The target is a plant pentatricopeptide repeat protein, built from repeated pairs of helices. The site is a mostly helical face that mixes hydrophobic and charged side chains, and the binder is a nanobody.

Target: MVMKGLVPSVVTYNLLINGWCKNGDVDKAVTCLSRIVGEAREPNVITYTMLIGGLCNAGRIDDALMIWNNMAKIGCAPNRITFNTLVTGLCKCGRTAEAVVYLREMEEKGMKPEIPVYSAVMCALISKLNLPNAT

Starting nanobody: QVQLVESGGALVQPGGSLRLSCAASGFTVSVKSTRWYRQAPGKEREWVAGMLGEGSIISYEDSVKGRFTISRDDARNTVYLQMNSLKPEDTAVYYCNVVNGRDYWGQGTQVTVSS

Numbering runs sequentially along each chain, not by an antibody scheme. All structures and binding outcomes here come from computer prediction, not measurement.

We begin with the binder's I57, in CDR2, which rests against target L33 and N70. If we swap in I57L, does the binder hold on any differently?

Prediction: Yes, it loses hold. No reliable bound arrangement emerges. Leucine is the same size but branches farther from the backbone, so shape probably matters here.

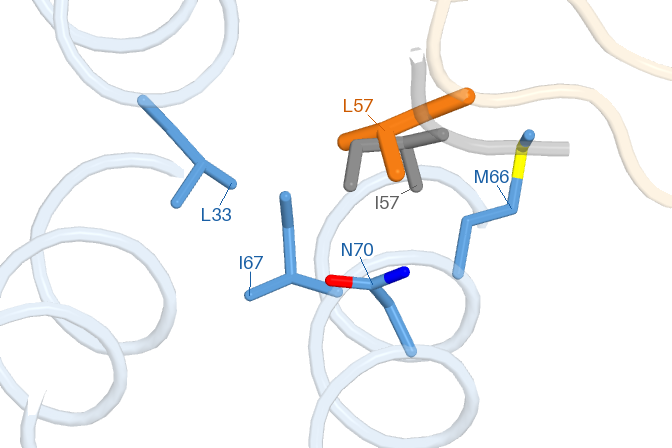
I57L beside target L33, M66, I67 and N70, with the old side chain gray, the new one orange and target residues blue. Each close-up shows one of several predicted models, with close polar atoms joined by dashes; the text follows the consensus of the predictions, so the two can differ.

Binder R35, in CDR1, forms a salt bridge with target D63 while lying near the like-charged R60. Would R35Q bind less well than the best design so far?

Prediction: Yes, far less well. Its placement becomes uncertain. Neutral glutamine removes the repulsion, but the salt bridge is likely worth more.

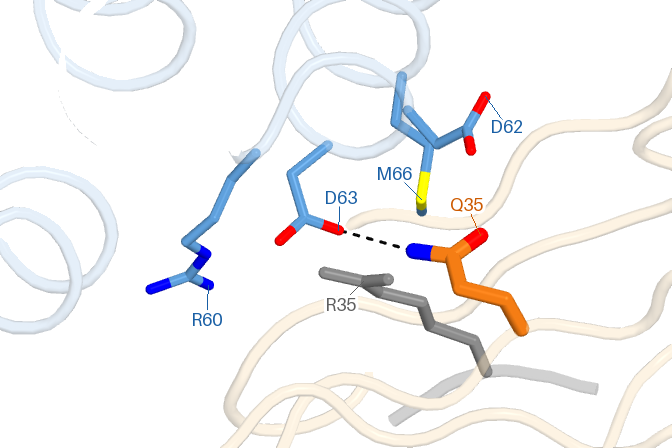
R35Q with target R60, D62, D63 and M66.

Back at binder I57, against target L33 and N70, would I57A hurt binding?

Prediction: Yes, it hurts. The model cannot place this variant with confidence, and alanine's lone methyl probably leaves the space underfilled.

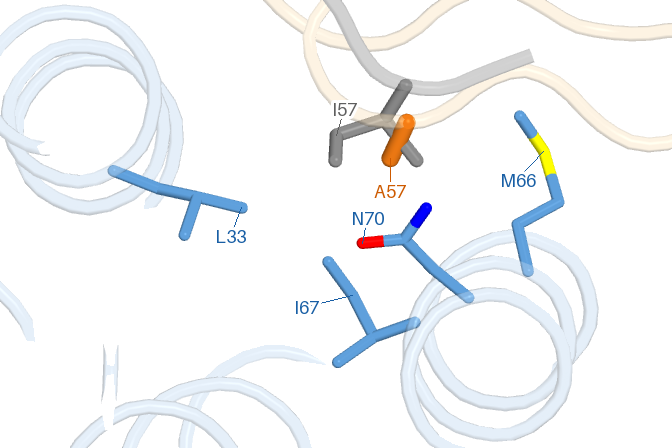
I57A with target L33, M66, I67 and N70.

Binder S56, in CDR2, hydrogen-bonds to target S34. Gain, loss or no change from S56V?

Prediction: Gain. Valine nestles against target L33, S34 and V37, and binder I57 now also reaches target I67. Covering this hydrophobic patch seems to outweigh the lost hydrogen bond. We carry S56V forward.

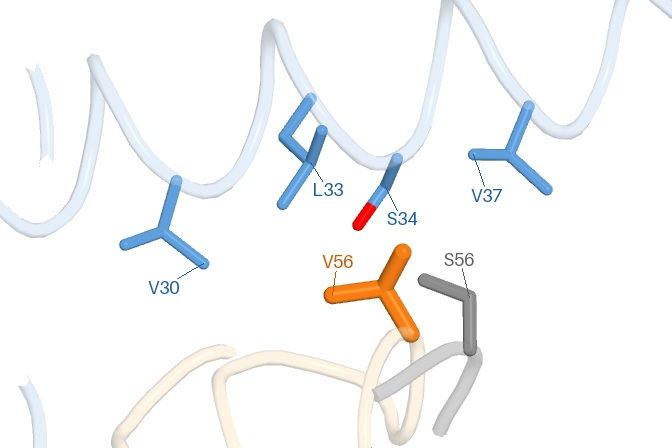
S56V with target V30, L33, S34 and V37.

In CDR2, binder G50 only grazes target M66, while V56 lies on L33, S34 and V37. Does G50R+V56T weaken the hold?

Prediction: Yes, greatly. No dependable binding geometry remains. Arginine may crowd the interface, and threonine puts a hydroxyl on a greasy patch, but this step cannot separate the two.

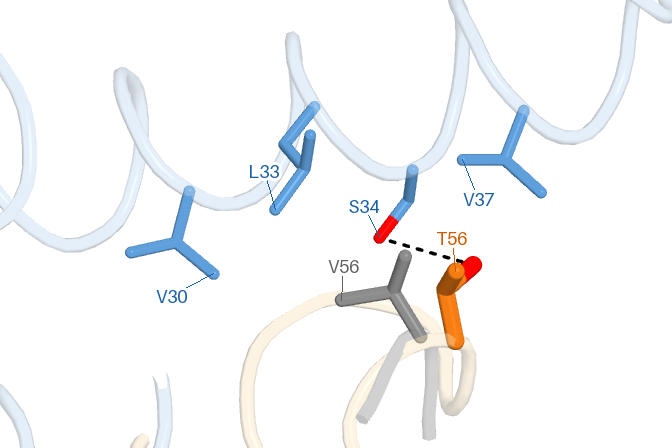
V56T with target V30, L33, S34 and V37.

Take binder G50 alone, just brushing target M66. If we swap in G50H, does the hold change?

Prediction: Yes, it falls sharply. Histidine hydrogen-bonds to target D63 and presses on D63 and M66. However, the binder's framework Y37 loses its hydrogen bond to target D62, and W47 leaves D62 and M66. The ring apparently wedges the framework away.

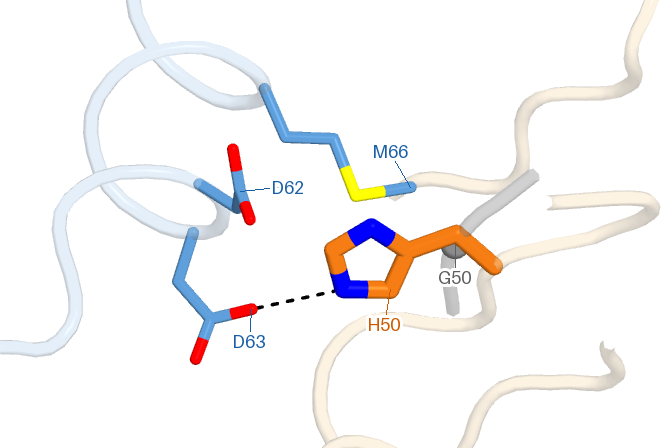
G50H with target D62, D63 and M66.

Another CDR2 glycine, binder G53, skims target V30. Would G53R bind less well?

Prediction: Yes, much less well. The binder finds no convincing position. Arginine may be too bulky, or the loop may need glycine's flexibility.

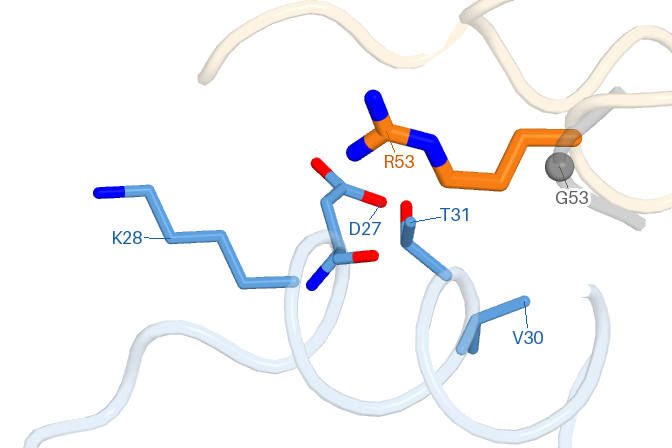
G53R with target D27, K28, V30 and T31.

Return to binder G50, at the edge of target M66. Would the more modest G50T hurt?

Prediction: Yes, badly. How it would dock is unclear. With both threonine and histidine costly, this position seems to have little room for a side chain.

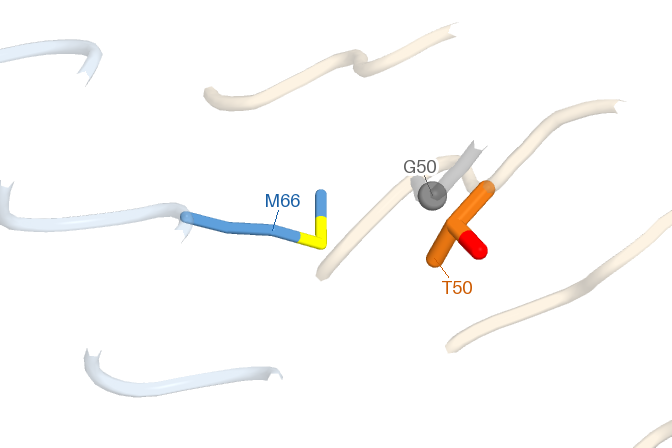
G50T with target M66.

Binder I57 now touches target L33, M66, I67 and N70. Gain, loss or no change from I57V?

Prediction: No real change. Valine keeps M66 and N70 but gives up L33 and I67. Unlike leucine and alanine, it shares isoleucine's branch next to the backbone, which may be the useful feature. We keep I57.

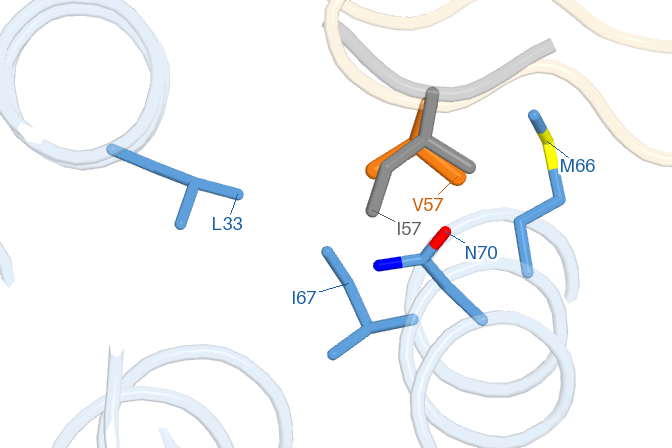
I57V with target L33, M66, I67 and N70.

Binder V29, in CDR1, has no lasting target contact, while V56 covers target L33, S34 and V37. Does V29I+V56Y reduce the hold?

Prediction: Yes, the hold is reduced. I29 stays clear of the target, and Y56 keeps L33 and V37 but loses S34. The ring may fit less snugly, though V29I could also contribute.

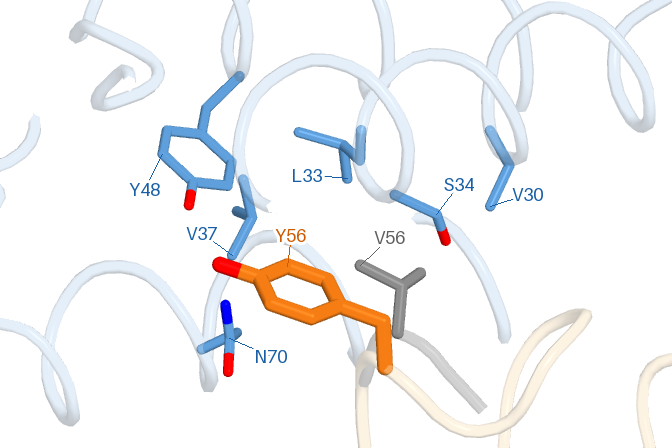
V56Y with target V30, L33, S34, V37, Y48 and N70.

Binder L52, in CDR2, sits against target V30, D63 and I67. If we swap in L52H, does the binder hold on differently?

Prediction: Yes, it loses much of its hold. No trustworthy complex emerges. A flat, polar ring probably suits V30 and I67 poorly.

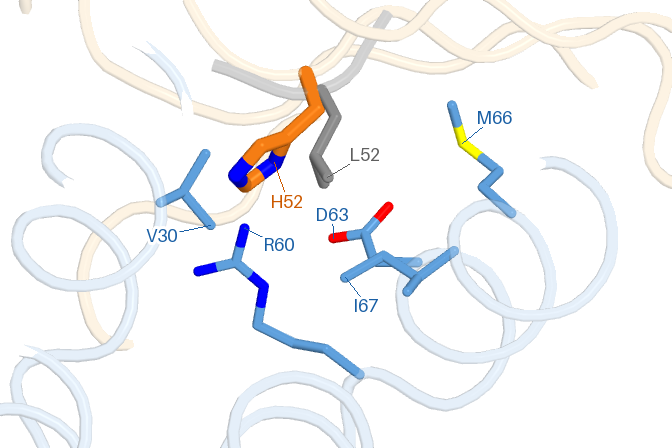
L52H, laid onto the earlier design's pose, with target V30, R60, D63, M66 and I67.

Neither binder E54, in CDR2, nor N100, in CDR3, touches the target consistently. Would E54D+N100Y bind less well than the best design so far?

Prediction: No, it binds better. D54 hydrogen-bonds to target S34, while Y100 makes no stable contact. The shorter acid may be better placed to meet the serine, but neither swap is tested alone, so the credit stays with the pair. Both go forward.

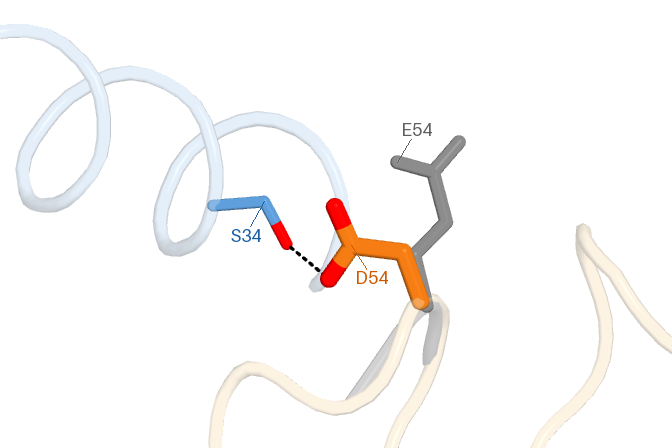
E54D with target S34.

Binder S59, in CDR2, rests on target M66. Would S59I hurt?

Prediction: Yes, severely. Isoleucine touches target M66, N69 and N70, and binder S33 gains a hydrogen bond to D63. Yet binder D54 loses its bond to target S34, and V56 slips off L33. The added bulk likely shifts CDR2 out of its seat.

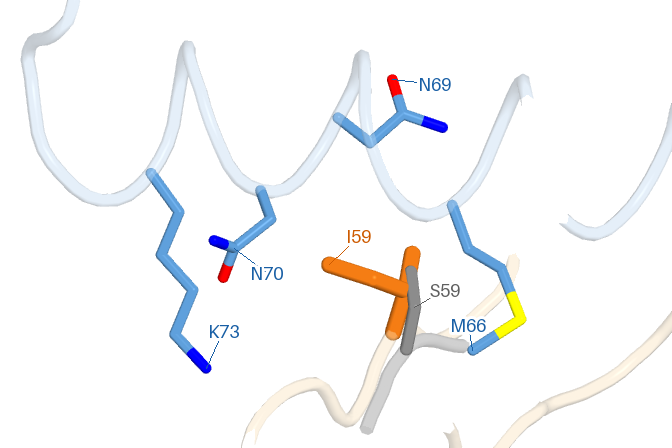
S59I with target M66, N69, N70 and K73.

In CDR1, binder K32 makes no regular contact, and R35 pairs with target D63 near R60. Gain, loss or no change from K32Q+R35E?

Prediction: A large loss. The binder's position is left unresolved. Glutamate would face the acidic D63, and the likely repulsion fits the lesson of R35Q, although K32Q's share is unknown.

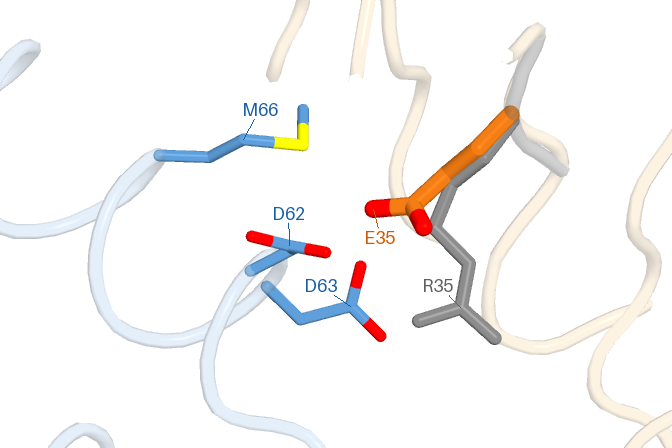
R35E, laid onto the earlier design's pose, with target D62, D63 and M66.

Binder S33, in CDR1, hydrogen-bonds to target R60 in the best design so far. Does S33T loosen the hold?

Prediction: No, it is about the same. Threonine keeps the bond to R60, and its extra methyl seems to matter little. We keep S33.

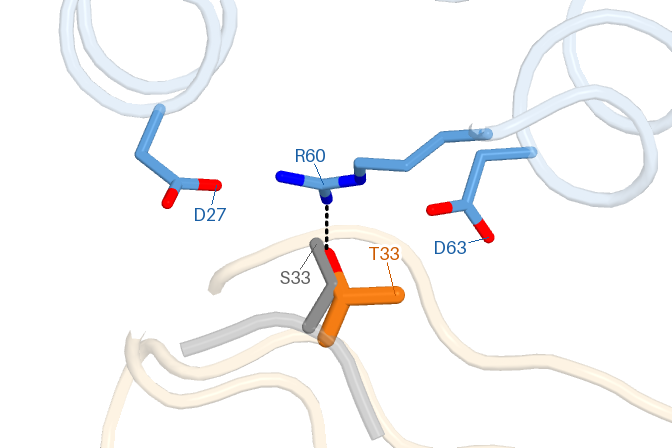
S33T with target D27, R60 and D63.

With V56, D54 and Y100 in place, binder I57 still lies on target L33, M66, I67 and N70. If we swap in I57A now, does the hold change?

Prediction: Yes, it drops steeply. Alanine retains only N70, and a new backbone hydrogen bond from binder I58 to target K73 does not make up the difference. The lost hydrophobic packing is the likely cause.

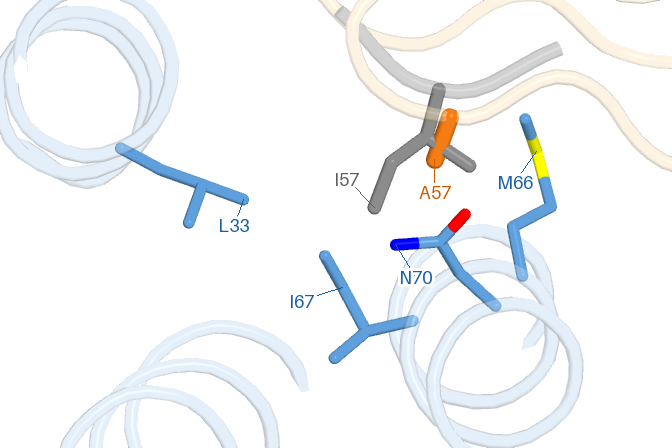
I57A with target L33, M66, I67 and N70.

The best design overall is E54D+S56V+N100Y. It is predicted to bind far better than the start, with moderate confidence in the modelled interface.

Final nanobody: QVQLVESGGALVQPGGSLRLSCAASGFTVSVKSTRWYRQAPGKEREWVAGMLGDGVIISYEDSVKGRFTISRDDARNTVYLQMNSLKPEDTAVYYCNVVYGRDYWGQGTQVTVSS

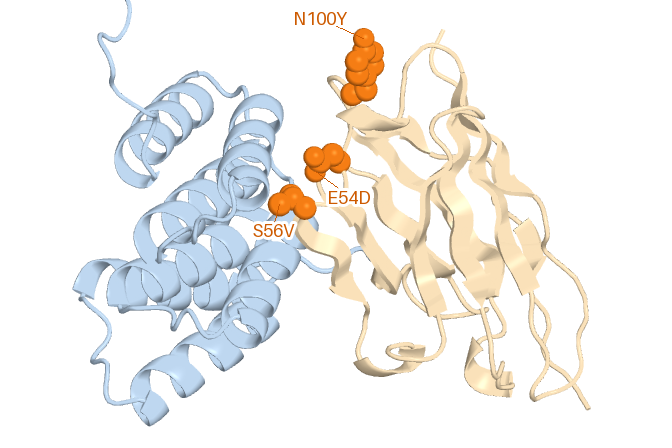
The whole final complex, target pale blue and binder pale orange, with side chains that differ from the start as orange spheres.

So what does this target want? The predictions favor compact hydrophobic side chains in the binder's CDR2: valine at 56 over target L33 and V37, leucine at 52 against V30 and I67, and isoleucine or valine at 57 by M66 and N70.

Around that core, they favor binder R35 paired with target D63, serine or threonine at 33 facing R60, and D54, which bonds to target S34, together with Y100. The binder's framework Y37 and W47 stay seated on target D62, with W47 also on M66, and V99 rests on R60.

They disfavor removing the positive charge at binder 35, placing histidine at 52, using leucine or alanine at 57, and adding bulk at G50, G53 or S59, where even new contacts can come at the expense of existing ones.